Designing a minibinder for a Nocardia WXG100 protein

The target is a WXG100 family type VII secretion target from Nocardia.

Target sequence: MGQRFTVDVDQLEQVATLLSAFAGFIEANLDEFDTRMSAVLGASWEGIAARAFDDAQRQWGATARTFVADIRSAGDTVQQARDRYVRAAELNRQMS

Starting binder: AAREGAIRIIEELPERFREEARKYIGRLSLVADDAEDVDDPYDGHGDPPPKLIARAIELIETFADVFFRQLERLARILREEEE

Modelled complex:
Amino acid sequence: MGQRFTVDVDQLEQVATLLSAFAGFIEANLDEFDTRMSAVLGASWEGIAARAFDDAQRQWGATARTFVADIRSAGDTVQQARDRYVRAAELNRQMS
Amino acid sequence: AAREGAIRIIEELPERFREEARKYIGRLSLVADDAEDVDDPYDGHGDPPPKLIARAIELIETFADVFFRQLERLARILREEEE
Repeated sequence: MGQRFTVDVDQLEQVATLLSAFAGFIEANLDEFDTRMSAVLGASWEGIAARAFDDAQRQWGATARTFVADIRSAGDTVQQARDRYVRAAELNRQMS
Repeated sequence: AAREGAIRIIEELPERFREEARKYIGRLSLVADDAEDVDDPYDGHGDPPPKLIARAIELIETFADVFFRQLERLARILREEEE
């Protein structure tokens, strides 16, 4: 059997909650940014430079939302680790 | 006029984000410090909780860096078009 350490499962739950909250904060700000930029830029700005900016803004948004998903995935990983430690402790008690 | 409004929106966002990101990173770092006091030498099994927390902090820090660089690029495109 490998080595063991003391795990605070409440702290792991706190970490998962913090990561989920931060991902939500990022996503809300991305949505607000998209809405405000659309309202400001409108159809009055056209041409090659406007197209280049629109392409760059779309890529920025897609990249940012990929990071939101990554942060949420990290939170899910922490939650799963917490669940595994709880299950292992229960199994050890039952096997005694 | 429209481009100046867009630049203002881009320039407002970093301060709001930076302050909130600092709060979350700070709280995660406190939890990670507590987990590092645990006596748990590695033996080849999966990642222990302190390593998982450190990776989460790295993701947030990497995101903040990329996020601000790309906003600067957007602002630069708008300023170059005005010339």

All structures and outcomes here are a model's predictions, and none has been measured.

1. The first substitution is I60Q, in the binder's second helix. The model cannot place the starting design reliably on the target, so I60 has no dependable contacts. The variant scores below the start and is no easier to place, leaving the cause unclear.

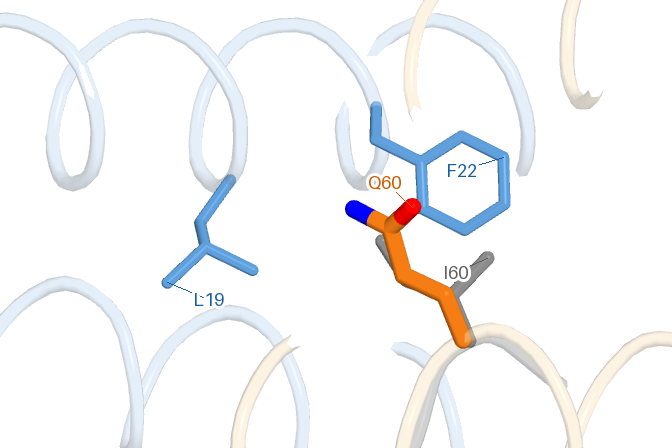
I60Q with target L19 and F22, showing the old side chain in gray, the new in orange and target residues in blue. Throughout, dashed lines are the polar contacts of just the one model drawn; the text goes by what most predictions agree on, which may be fewer bonds.

2. L52I, A56T and L59V change the same helix, again at positions without known partners. This trio also scores below the start. All three new residues are beta-branched, which helices tend to disfavor, but the binder's position remains too uncertain for contacts to explain the loss.

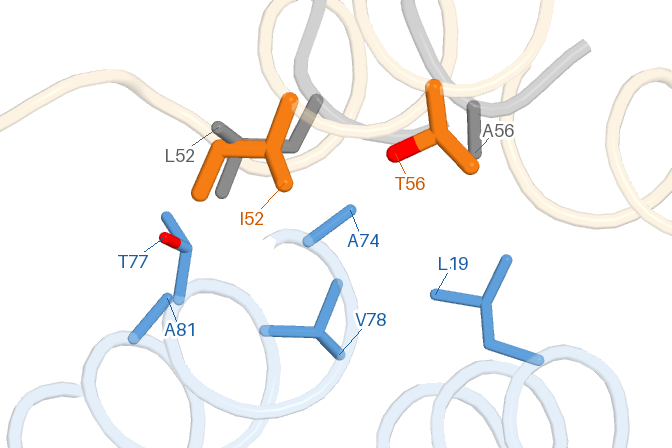
L52I and A56T with target L19, T77 and V78.

3. Y24T replaces a first-helix tyrosine whose contacts are likewise undefined. It scores far above the start and becomes the current lead. The binder now settles into a definite position, with T24 against target F22. The bulky tyrosine may have kept the helix from lying close to that ring.

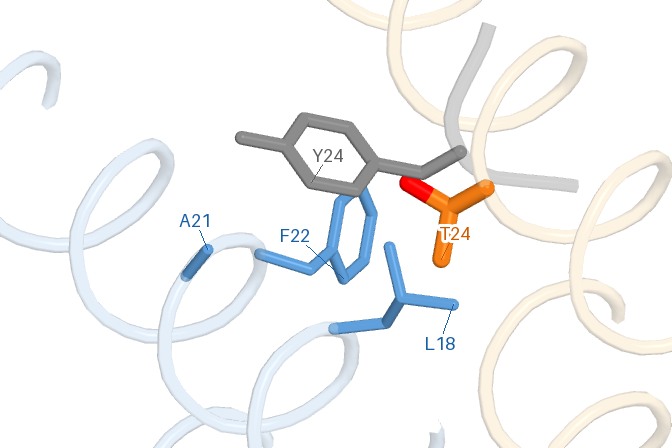
Y24T with target L18, A21 and F22.

4. Next come V38H, F63I and Q70T. In the binder's loop, V38 touches target Q3 and F5. In its second helix, F63 meets target I26, A64 and F67, while Q70 lies against target W60 and hydrogen-bonds to T63. The result falls far below the current lead. H38 shifts to target V7, T70 bonds to W60, and I63 reaches only F67 and I71. Losing a ring that spans both target helices could be costly, though any of the three changes may contribute.

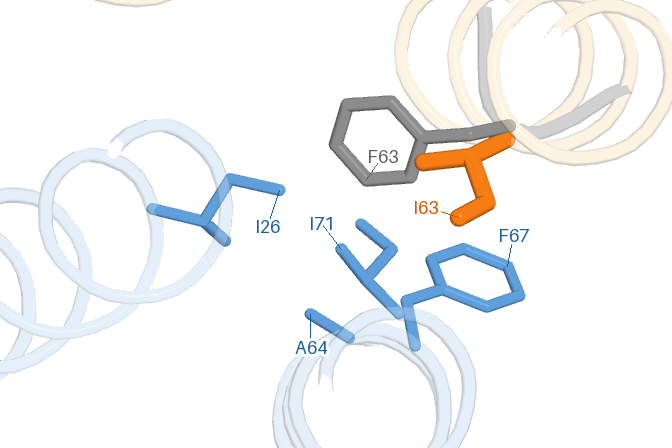
F63I with target I26, A64, F67 and I71.

5. R3G, R27E and E36Q alter the first helix, where R3 rests on target W45, R27 rests on L18, and E36 grazes Q3 and F5. The variant scores level with the current lead and is not kept. G3 and Q36 make no lasting contact, while E27 still reaches target L18, suggesting that the original charges matter little.

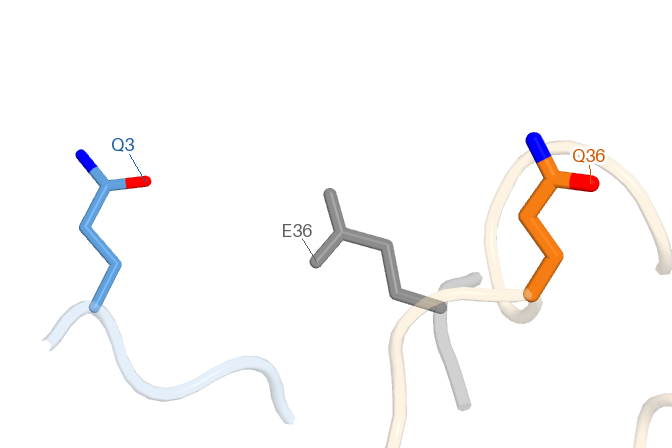
E36Q with target Q3.

6. L71F enlarges a second-helix leucine that sits against target W60. On its own, it drops the design far below the current lead. F71 finds no stable partner, and binder I9, I10 and L13 lose their contacts with target V40, M37 and W60, respectively. The rigid ring probably fits poorly here and disturbs the neighboring helix.

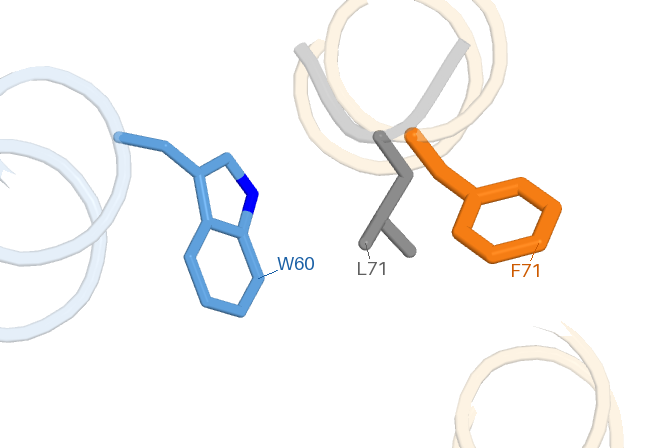
L71F with target W60.

7. F67Y, L71N and I77L all lie in the second helix. Binder F67 touches target W60 and A64, L71 touches W60, and I77 touches F53. Together they score below the current lead. Y67 adds a hydrogen bond to target N29 and L77 adds contact with A52, but N71 leaves W60 and only brushes F33. A polar amide among aromatic rings is a plausible liability, although this trial does not isolate it.

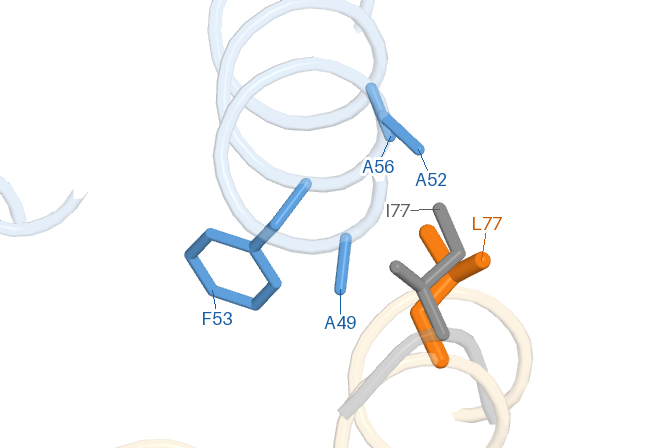
I77L with target A49, A52, F53 and A56.

8. A2H, Y42F and L74F span the binder. A2, near its tip, skims target V40 and L41; loop residue Y42 meets R84; and second-helix L74 nestles among F53, A56, Q57 and W60. The combination scores below the current lead. H2 bonds to the backbone of target V40, F42 adds A81 and Y85, and F74 keeps the leucine's partners. Binder P49 and P50 lose target F5, but that also happens in neutral trials, so the contacts offer no clear explanation.

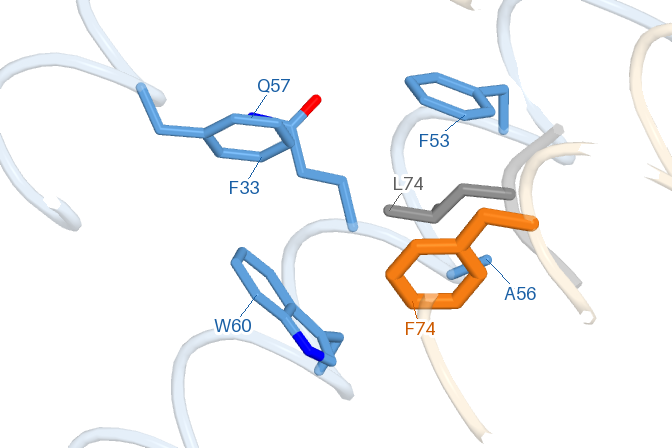
L74F with target F33, F53, A56, Q57 and W60.

9. This trial combines P41I, P49Y and I60L. Loop residue P41 touches target Y85. In the second helix, P49 meets target F5, L12 and Y85, and I60 meets F22 and I71. The design lands far below the current lead, and the model can no longer position it reliably. Removing two prolines may loosen the loop and the start of the helix, though I60L could share responsibility.

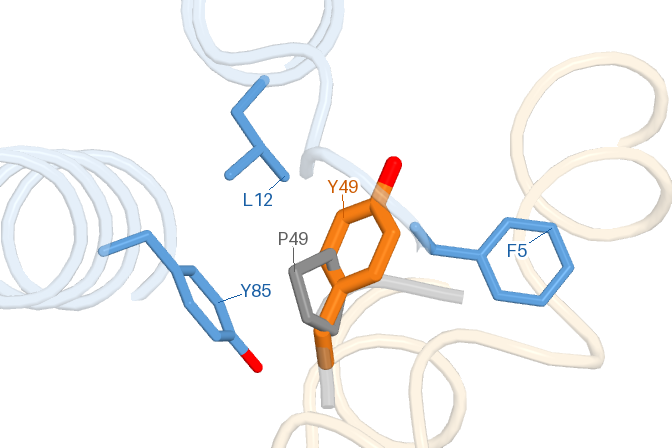
P49Y with target F5, L12 and Y85.

10. H45R changes a loop residue with no lasting target contact. It scores about even with the current lead and is set aside. R45 just reaches target R84, and binder D43 gains a salt bridge to that arginine. Lost contacts with target F5 and F67 may offset the gain.

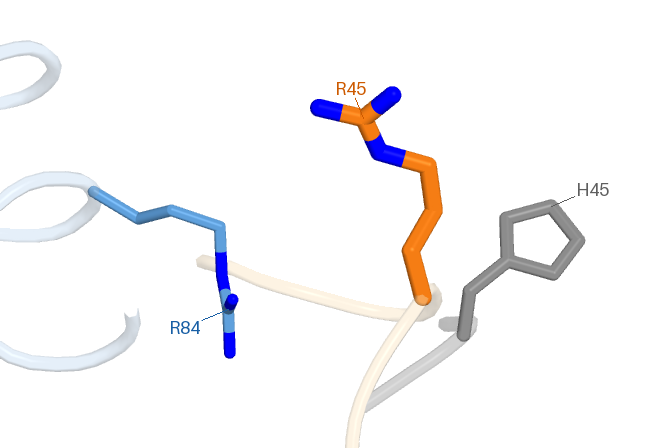
H45R with target R84.

11. L13V shortens a first-helix residue lying against target F33 and W60. The score hardly moves, and the current lead stays. V13 keeps F33 but no longer reaches W60, so that contact appears dispensable.

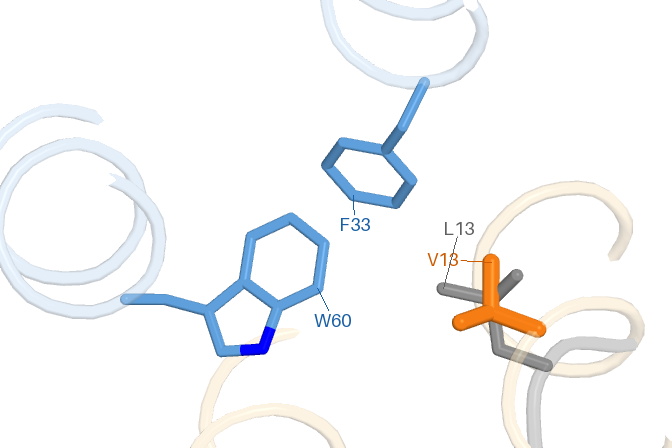
L13V with target F33 and W60.

12. V31L lengthens a first-helix residue touching target Q11 and V15. It roughly ties the current lead and is not adopted. L31 adds target Q14, while contacts with F5 and T77 fade elsewhere. The site seems to have room for leucine without rewarding it.

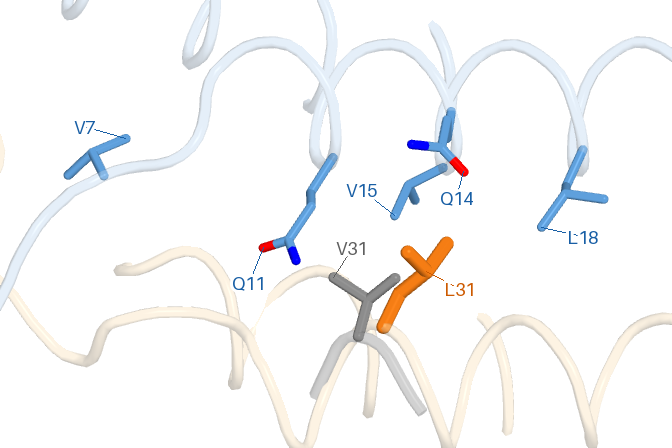
V31L with target Q11, Q14 and V15.

13. H45R returns with P48E and F67A. In the loop, H45 has no regular partner and P48 grazes target Y85, while the binder's second-helix F67 lies against target W60 and A64. The set scores above the current lead, and all three substitutions carry forward. Neither R45 nor E48 holds on to the target, A67 retains W60, and the first helix rearranges its contacts around target M37 and V40. Since H45R alone was neutral, the gain probably involves the other changes. Perhaps alanine relieves crowding beside the tryptophan.

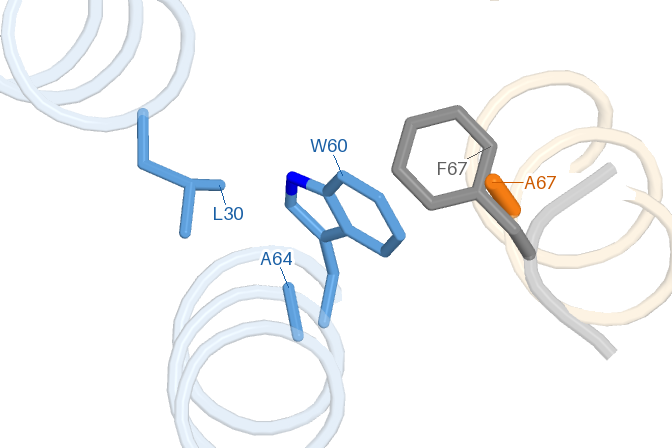
F67A with target L30, W60 and A64.

14. E20I, D40W and F63M follow. First-helix E20 touches target F22 and F25, loop residue D40 has no firm contact, and second-helix F63 meets target F22, I26, W60, A64 and F67. This variant scores below the current lead. I20 keeps the same partners and W40 spreads over target F5, D8, V9, L12 and Y85. However, M63 loses target W60, and binder R16 loses its salt bridge to target E32. Added surface at the loop apparently cannot offset the combined losses.

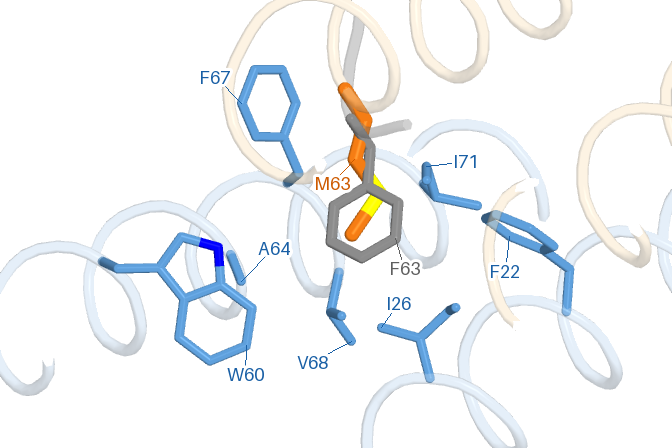
F63M with target F22, I26, W60, A64 and F67.

15. D39T changes the loop, and Q70M and E81M change the second helix. Of the old residues, only Q70 has a consistent partner, target W60. The design scores above the current lead and replaces it, with all three retained. T39 brushes target F5, M70 lies along Q59, W60 and T63, and M81 reaches W45 and A49. Flexible, nonpolar methionines plausibly cover these tryptophans better than polar residues do, though the individual contributions are not separated.

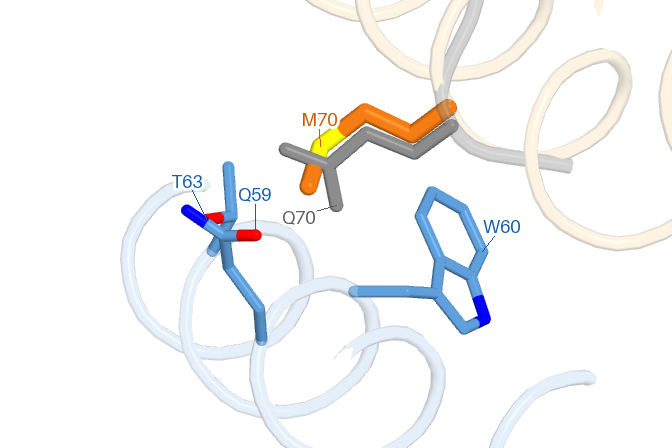
Q70M with target Q59, W60 and T63.

16. V31L is tried again, with V38I and T62A. V31 touches target Q11 and V15, loop residue V38 touches F5, and second-helix T62 touches F67. The score is on a par with the current lead, which stays. L31 again adds target Q14, I38 moves to V7 and D8, and A62 keeps F67. These positions seem tolerant of modest size changes.

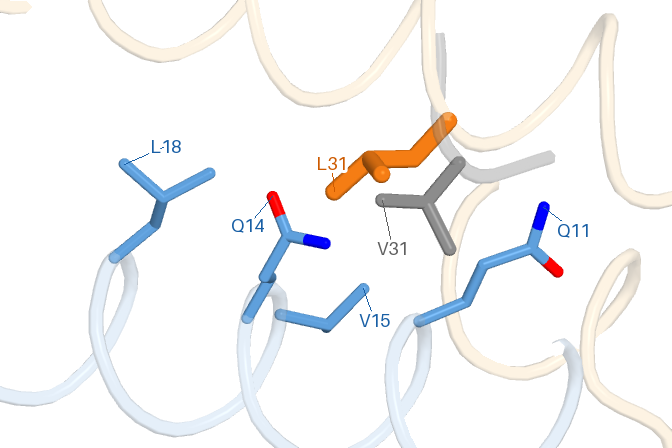
V31L with target Q11, Q14 and V15.

17. I10W, T24N and A35Y alter the first helix. I10 sits among target F33, M37 and F53, T24 rests on F22, and A35 skims V7. The variant scores far below the current lead. W10 trades target M37 for Q57, N24 touches L18 and F22, and Y35 meets V7 and bonds to the backbone of D8. Binder I9 and L71 also lose target V40 and F33, respectively. Tryptophan may be too large for its pocket, but the other substitutions could matter too.

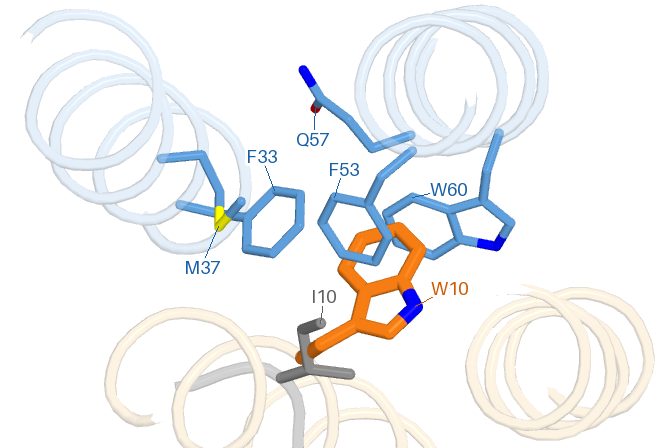
I10W with target F33, M37, F53 and Q57.

The best design comes from trial 15. It carries Y24T, D39T, H45R, P48E, F67A, Q70M and E81M, scores far above the start, and has a confidently predicted interface.

Final binder: AAREGAIRIIEELPERFREEARKTIGRLSLVADDAEDVTDPYDGRGDEPPKLIARAIELIETFADVAFRMLERLARILREMEE

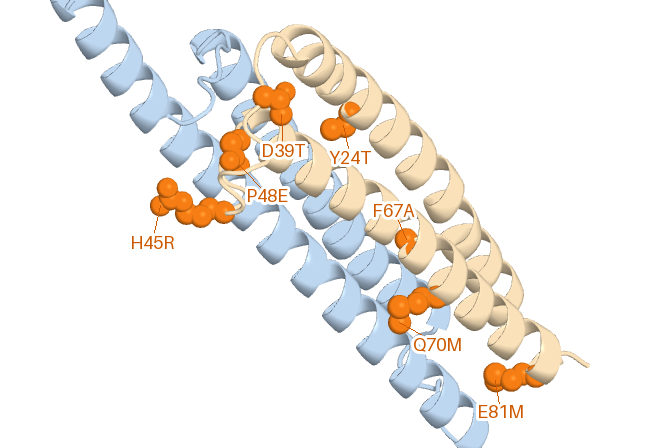
The final complex, with the target in pale blue, the binder in pale orange and side chains that differ from the start as orange spheres.

The predictions favor two binder helices that cover the target's aromatic residues with well-fitted, mostly nonpolar side chains. The clearest evidence supports a compact threonine at binder position 24, beside target F22, and leucine at 71, beside target F33 and W60. Combined trials also support isoleucine at 10, phenylalanine at 63, leucine at 74, alanine at 67, and methionines at 70 and 81 against target W60 and W45.

Around this core, the final model pairs binder E12, R16 and D47 with the oppositely charged target R36, E32 and R84, though these salt bridges were not tested individually. Binder positions 13, 31 and 45 tolerate the changes tried. The predictions argue against large rings at 24 and 71 and, less firmly, against tryptophan at 10, a polar residue at 71, or replacing P41 and P49 together. Extra contacts alone do not reliably improve predicted binding.